# Reading a nanobody interface on a PIN domain protein

The surface this nanobody covers is largely helical, with nonpolar side chains set among charged ones and bordered by loops and short stretches of strand. It belongs to a PIN domain-containing protein from Pseudomonadota.

Target sequence: MKGYLLDTNYLIYLADPNANPTKKAEVLQDLALKLEDPETLLFLTPLIRYEVLRGVEWDNIEKLNTLKSALKAFQTIDINDDIADLARNLFRLDKANQKNGSKKVIEKYQFDMFHFATAKENDLEILSKDRDMTAIENLFKKI

Starting nanobody: QVQLVESGGGLVQPGRSLRLSCAASGYDGMIFNMAWYRQAPGKQRELVASILLDDTTKYADSVKGRFTISRDNGKNTVYLQMNSLKPEDTAVYYCNVNNQNYWGQGTQVTVSS

Computed backbone of the complex, before any changes:
């Protein structure tokens, strides 16, 4: 049984009719390969749902409804205490690295830390487009 | 409540054709993928054919050129046209939506002389 966590950009390319057609085709083809296995499971979280939907303009109801319909196609994993604790430790370790002379602040990675933690605690692979989890993976190796 | 109803199976001689239909009801989401799977006794369920939102299709090697998947998006219905049937096509055929864990009872296809 293979489980995947779909991140924000992957979902947007899949569901938005006005998305870049080359990127959309790449996402659709990748999804088709995953779905060759009948035991494949596809998940999102309330945080991923928030990220996908928050970018829709207030008065663009058609786009909002299109994206909401797409998100119903996937199962939801709740963010529990174990996920939050792992995300917290990733954040704390990164902050400690800043005290050791690092100038980088991983505030932009706060949601990605939760996505990584969700995938790790549920033994999932993250499906993403144009996103690199390498920095968070390296933090995880030091925990 | 999601319900998947497969139909169109039966007992046929080798070389003949069958057309399977599957109606999905109660599904409250965007359909990105509709697919046919089959399961012979003692074997794992295997993908036969799939059709994506953009009408891209995929087929198992064993059925290419003989089977055709199609859909009617207005009715959430997927079809499988099965031509040149062989005894090895004998199985219970199931449809599926978005690879989710919702399965109907399936429809039996038996190819036998």
């Amino acid at each position: 049984m293979k489980g995947y966590l779909l991140d924000t950009n992957y979902l947007i390319y899949l569901a938005d009719p006005n998305a870049n057609p080359t990127k959309k085709a790449e996402v659709l083809q990748d999804l088709a390969l995953k779905l060759e296995d009948p035991e494949t499971l596809l998940f999102l979280t309330p945080l991923i749902r928030y990220e996908v939907l928050r970018g829709v303009e207030w008065d663009n109801i058609e786009k909002l409804n299109t994206l909401k319909s797409a998100l119903k196609a996937f199962q939801t994993i709740d963010i529990n205490d174990d996920i939050a604790d792992l995300a917290r430790n990733l954040f704390r370790l990164d902050k400690a690295n800043q005290k050791n002379g690092s100038k980088k602040v991983i505030e932009k990675y706060q949601f990605d830390m939760f996505h990584f933690a969700t995938a790790k605690e549920n033994d999932l692979e993250i499906l993403s487009k144009d996103r690199d989890m390498t920095a968070i993976e390296n933090l995880f190796k030091k925990i | 409540q999601v319900q998947l109803v497969e139909s169109g199976g039966g007992l046929v001689q080798p070389g003949r054709s069958l057309r399977l239909s599957c109606a999905a009801s109660g599904y409250d989401g965007m359909i990105f993928n509709m697919a046919w799977y089959r399961q012979a006794p003692g074997k794992q369920r295997e993908l036969v054919a799939s059709i994506l939102l953009d009408d891209t299709t995929k087929y198992a090697d064993s059925v290419k050129g003989r089977f055709t998947i199609s859909r009617d998006n207005g009715k959430n219905t997927v079809y499988l046209q099965m031509n040149s049937l062989k005894p090895e096509d004998t199985a219970v055929y199931y449809c599926n939506v978005n690879n989710q864990n919702y399965w109907g009872q399936g429809t039996q296809v038996t190819v036998s002389s």

Every structure and every effect on binding here is computed, not measured. Residues are numbered sequentially along each chain, without an antibody numbering scheme. Each design mutates the parent sequence, meaning the best binder so far.

## 1. Lys58→Asn

Binder Lys58, in CDR2, rests against target Ala32 and forms a salt bridge with Glu36. What is the expected affinity change for the asparagine variant?

None to speak of. Asparagine hydrogen-bonds to Glu36, which may compensate for the lost charge pair. The parent keeps lysine.

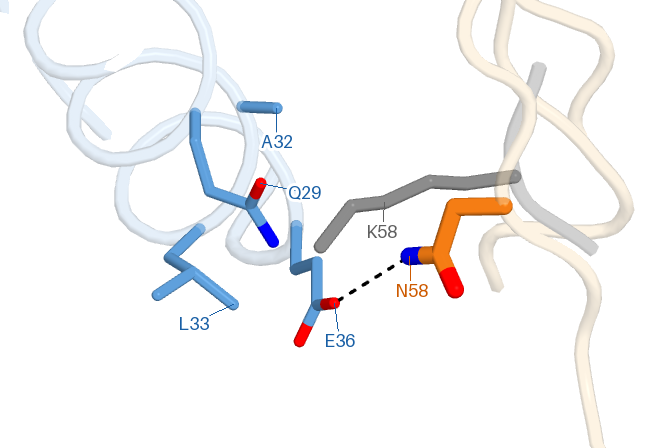
Lys58→Asn near target Ala32 and Glu36, with the old side chain gray, the new one orange and target residues blue. Only one of the repeated predictions is pictured each time, with dashes for its possible hydrogen bonds; the discussion ignores those that don't recur across predictions.

## 2. Tyr27→His

Binder Tyr27, in CDR1, only grazes target Lys72 and Ala73. Does histidine send predicted binding up, down or nowhere?

Nowhere. Histidine finds no lasting contact, but there was apparently little to lose. Tyrosine stays.

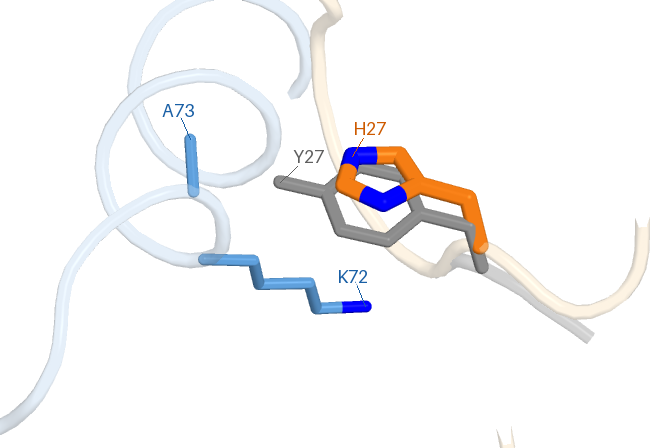
Tyr27→His beside target Lys72 and Ala73.

## 3. Leu52→Glu

Binder Leu52, in CDR2, lies against target Leu28 and Ala32. What happens to modelled binding when the binder carries glutamate here?

It deteriorates, and the binder can no longer be placed with confidence. A carboxylate probably pays to shed its water against this nonpolar patch and gains no partner in return.

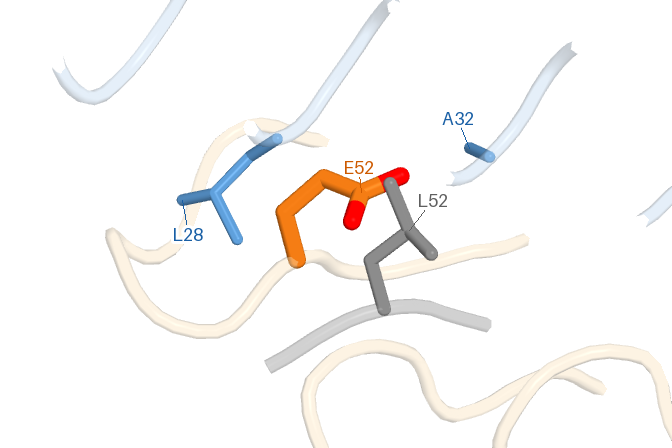
Leu52→Glu beside target Leu28 and Ala32.

## 4. Met30→Tyr

Binder Met30, in CDR1, touches target Ser69 and Ala70 and hydrogen-bonds to Ser69 through its backbone. What affinity change should we expect from tyrosine?

A predicted decrease, with no reliable binding geometry. A rigid ring may not fit where flexible methionine lets the backbone approach the helix.

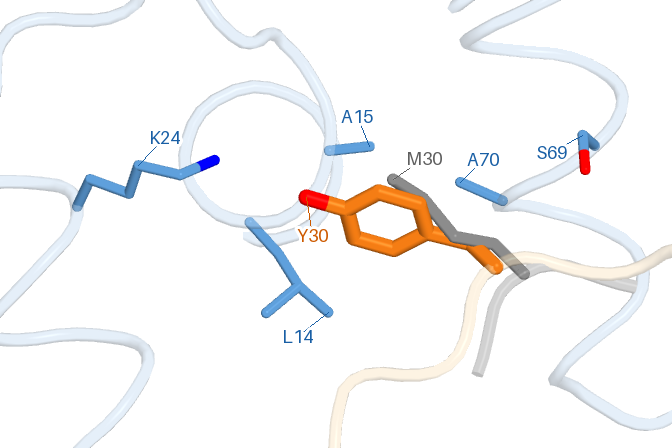
Met30→Tyr near target Leu14, Ser69 and Ala70.

## 5. Tyr27→Asn and Asp28→Glu

Binder Tyr27 brushes target Lys72 and Ala73, while its neighbor Asp28 leans on Lys72 and forms a salt bridge with it. Is predicted binding up, down or flat with both mutations?

Flat. Asn27 makes no persistent contact, but Glu28 keeps the salt bridge, which may be enough. Neither mutation is retained.

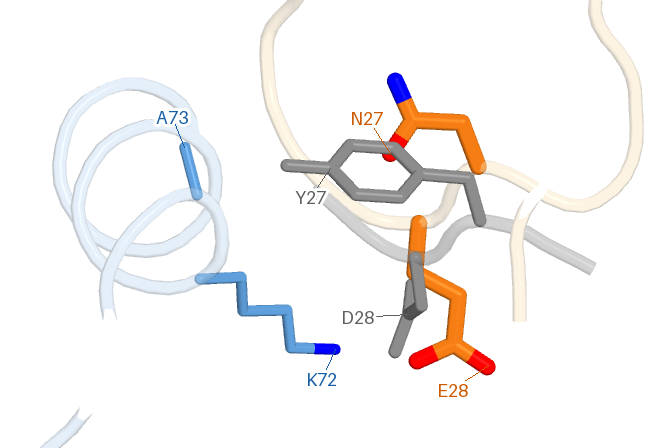
Tyr27→Asn and Asp28→Glu beside target Lys72 and Ala73.

## 6. Lys58→Arg

Binder Lys58 touches target Ala32 and pairs with Glu36. What happens to modelled binding when arginine takes its place?

It improves, and this design becomes the parent sequence. Arginine keeps the salt bridge and lies against target Leu33. Elsewhere, binder Leu53 meets target Leu28 and binder Trp103 meets target Pro38, while Met30 loosens against target Ser69. Since asparagine matched lysine, charge alone is an unlikely explanation, and arginine's reach and broad guanidinium group may seat the binder better.

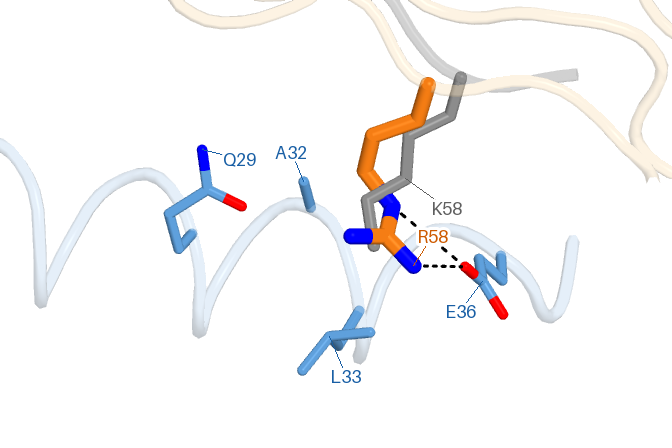
Lys58→Arg near target Ala32, Leu33 and Glu36.

## 7. Phe32→Glu and Leu53→Tyr

Binder Phe32, in CDR1, nestles among target Leu14, Leu31, Ala70, Ala73 and Phe74. Binder Leu53, in CDR2, touches target Leu28. What is the expected affinity change for this pair of mutations?

A large decrease, and the pose becomes uncertain. Burying a charge in that hydrophobic pocket is the obvious suspect, but the two effects cannot be separated here.

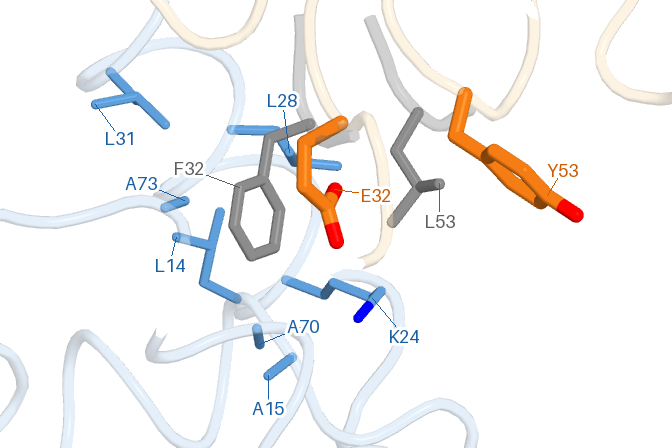
Phe32→Glu and Leu53→Tyr, laid onto the parent's pose, near target Leu14, Leu28, Leu31 and Ala70.

## 8. Phe32→Leu

Now binder Phe32 changes alone, within the same nonpolar pocket. Up, down or flat: what does leucine do to predicted binding?

Down. Leucine keeps target Leu31, Ala73 and Phe74 and adds Leu35, but misses Leu14 and Ala70. Binder framework residues Tyr37 and Leu47 also lose their hold around target Leu35, Glu36 and Pro38. The pocket seems to need the ring's size and shape as well as its hydrophobicity.

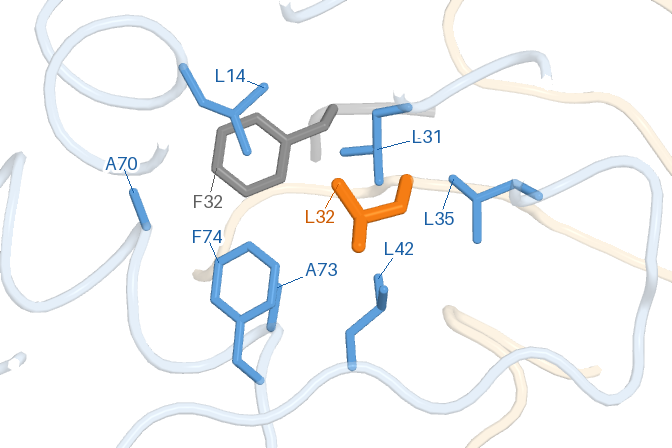
Phe32→Leu among target Leu14, Leu31, Leu35, Ala70, Ala73 and Phe74.

## 9. Leu53→Phe

Binder Leu53 rests on target Leu28. How does modelled binding respond to phenylalanine?

It stays about level. The ring covers target Leu28 and Ala32, but the pose shifts. Binder Met30 gains target Leu14 while losing its backbone-to-backbone bond with Ser69, and other contacts are traded too. Gains and losses seem to cancel, and leucine stays.

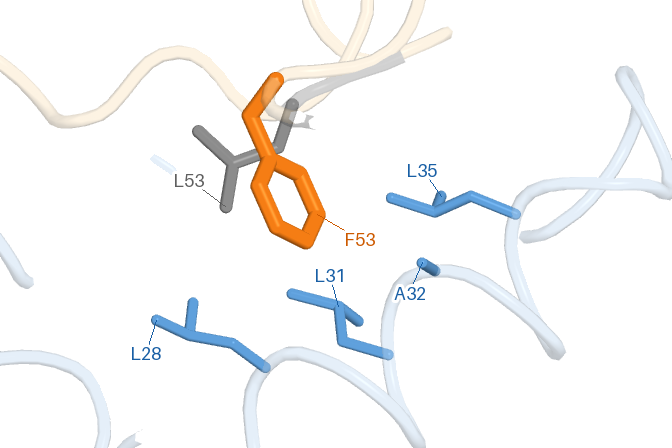
Leu53→Phe near target Leu28 and Ala32, with the parent binder laid onto the new pose.

## 10. Asn98→Tyr and Gln100→Ile

In CDR3, binder Asn98 touches target Ala73, and binder Gln100 hydrogen-bonds to that alanine's backbone. What is the expected affinity change when both are replaced?

An increase, so both mutations enter the parent sequence. Yet Tyr98 only skims target Leu42 and Ala73, and Ile100 has no stable partner. Binder Tyr27 settles against target Lys72 and binder Phe32 reaches target Leu28, while binder Asn99 leaves target Leu35 and Pro38. The benefit may be indirect, coming from how the loops sit.

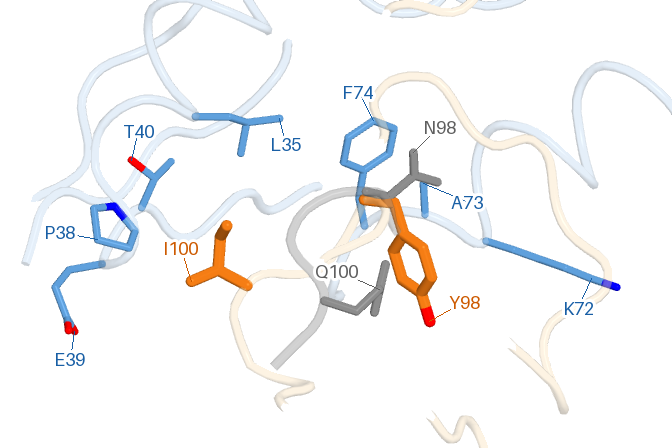
Asn98→Tyr and Gln100→Ile near target Leu35, Pro38, Thr40 and Ala73.

## 11. Leu52→Tyr and Asn99→Ser

Binder Leu52 covers target Leu28 and Ala32, and binder Asn99 lightly touches target Ala73 and Gln75. Do these mutations leave predicted binding up, down or flat?

Down. Tyr52 keeps only Ala32, and Ser99 meets Ala73. Binder Tyr98 gains target Leu41, but Phe32 loses target Leu28 and Leu31, and Tyr27 loses target Lys72. Poorer nonpolar packing may explain the drop, though either mutation could be responsible.

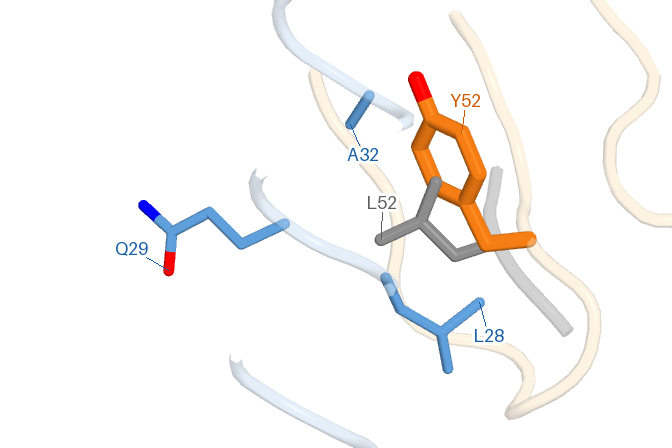
Leu52→Tyr near target Leu28, Gln29 and Ala32.

## 12. Met30→Ala and Asn99→Gly

Binder Met30 bonds to target Ser69 through its backbone and touches Ala70, while binder Asn99 grazes target Ala73 and Gln75. What happens to modelled binding when both side chains shrink?

It deteriorates sharply. Ala30 hardly reaches Ser69, and the hydrogen bonds there disappear, although Gly99 makes a backbone bond to Gln75. Binder Phe32 and Arg58 lose packing too. Methionine may hold CDR1 in place, but glycine could also loosen CDR3.

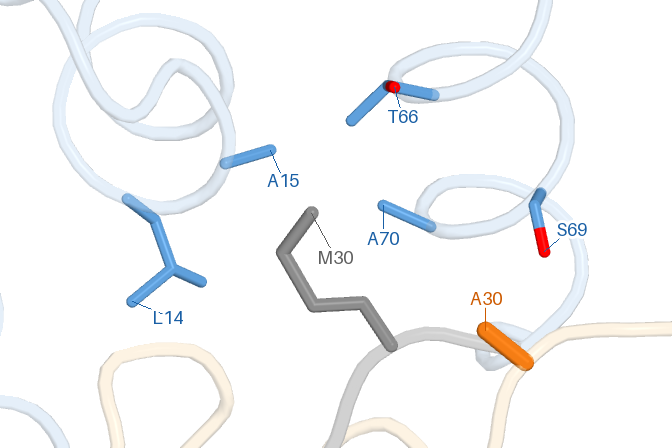
Met30→Ala near target Leu14, Ser69 and Ala70.

## 13. Ile100→Gln

Binder Ile100 has no consistent contact with the target. What affinity change is expected from restoring glutamine?

An increase, giving a new parent sequence. Gln100 now hydrogen-bonds to the backbone of target Leu35 and Thr40 and lies against both and Pro38, while binder Asn101 bonds to target Gln75. An amide can satisfy exposed backbone groups as isoleucine cannot, which probably explains the gain.

This design differs from design 6 only by Asn98→Tyr, so the tyrosine earns credit for the predicted advance over it, perhaps by redirecting Gln100.

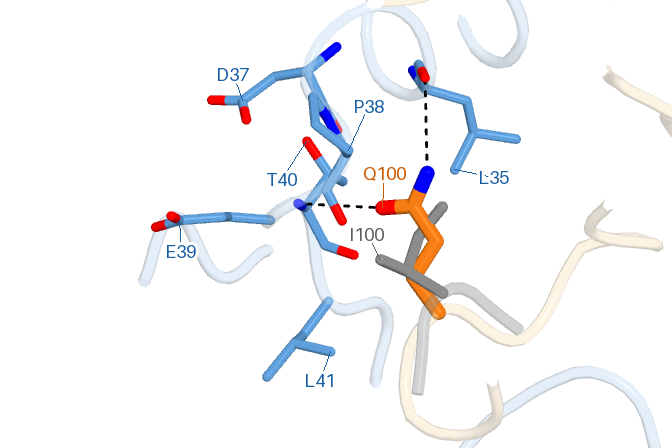
Ile100→Gln beside target Leu35, Pro38 and Thr40.

## 14. Leu53→Glu

Binder Leu53 still sits against target Leu28. With glutamate, is predicted binding up, down or flat?

Far down. Glu53 forms a salt bridge with target Lys24 but gives up Leu28, and binder Tyr27 loses its contacts with target Lys72 and Ala73. The charge pair apparently cannot repay the lost packing, which both leucine and phenylalanine provide.

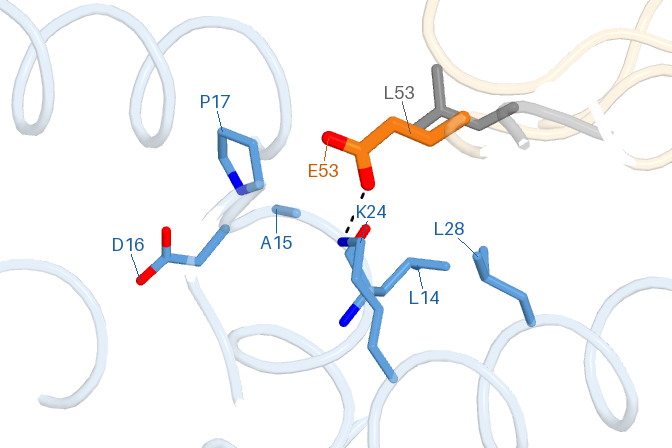
Leu53→Glu near target Lys24 and Leu28.

## 15. Met30→Ala and Leu53→Glu

Binder Met30 engages target Ser69 and Ala70, and binder Leu53 touches target Leu28. What happens to modelled binding when these mutations are combined?

It falls steeply. Glu53 again pairs with target Lys24, Ala30 keeps no regular contact, and binder Phe32 loses target Leu14. Glutamate alone already causes a large predicted drop, so alanine's share remains unknown.

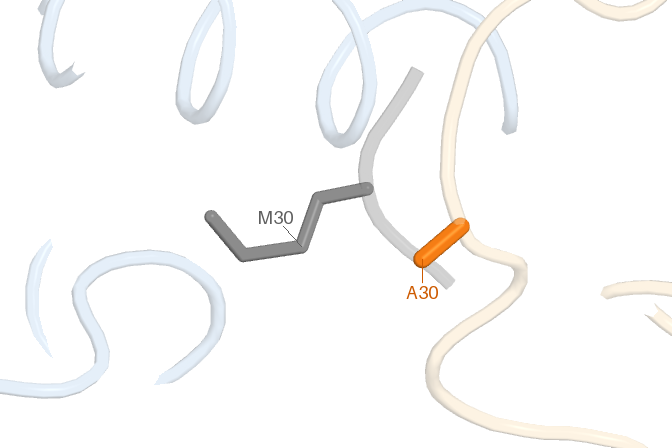
Met30→Ala, with the parent binder laid onto the new pose and no target residue close enough to be drawn.

## 16. Asp28→Glu

Binder Asp28 forms a salt bridge with target Lys72. What is the expected affinity change from lengthening it by one carbon?

A decrease. Glu28 loses the bridge and merely brushes target Ser69, while binder Gln100 loses its bonds to the target backbone. In design 5, alongside Asn27, glutamate kept the bridge without a predicted penalty, so its fit probably depends on the surrounding residues.

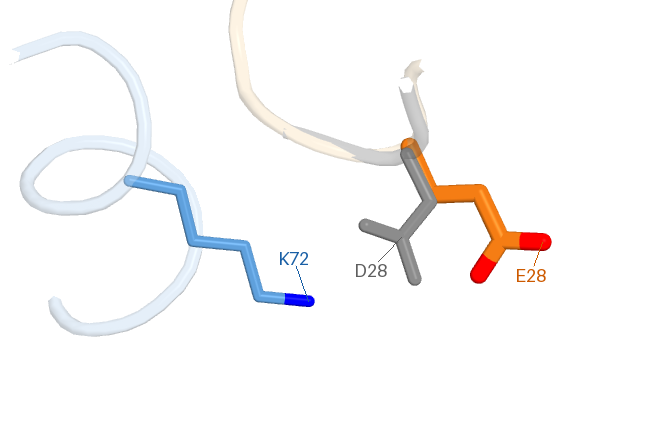
Asp28→Glu beside target Lys72.

## What this target wants from a binder

The best sequence is design 13, carrying Lys58→Arg and Asn98→Tyr. It is predicted to bind far better than the starting nanobody, with a confidently modelled interface.

Final nanobody: QVQLVESGGGLVQPGRSLRLSCAASGYDGMIFNMAWYRQAPGKQRELVASILLDDTTRYADSVKGRFTISRDNGKNTVYLQMNSLKPEDTAVYYCNVYNQNYWGQGTQVTVSS

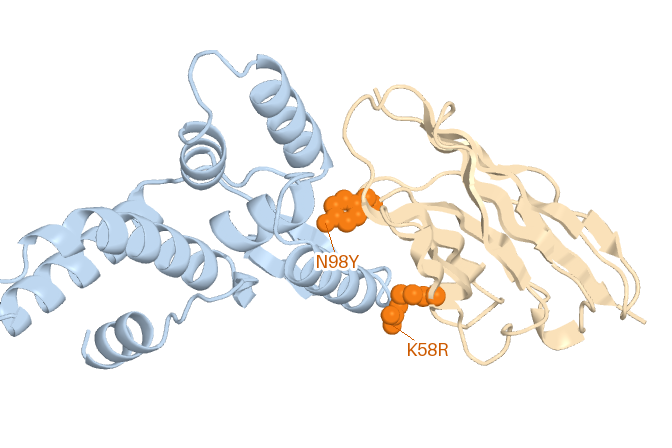
The final complex, with the target pale blue, the binder pale orange and the side chains that differ from the start as orange spheres.

The predictions favor a nonpolar center. Binder Phe32 fills the pocket lined by target Leu14, Leu28, Leu31, Ala70, Ala73 and Phe74. Binder Leu52 and Leu53 cover target Leu28, with phenylalanine tolerated at 53. Binder Met30 lies against target Ala70, its backbone bonded to Ser69.

Around that center they favor polar groups of suitable length: binder Asp28 for target Lys72, Arg58 for target Glu36, and Gln100 for the backbone of target Leu35 and Thr40. Tyrosine is preferred to asparagine at binder position 98, beside target Ala73.

They argue against glutamate on the nonpolar patch, even when it finds a salt bridge, against shrinking Phe32 to leucine, and against tyrosine at position 30. Alanine at 30 is also suspect, though it is never tested alone.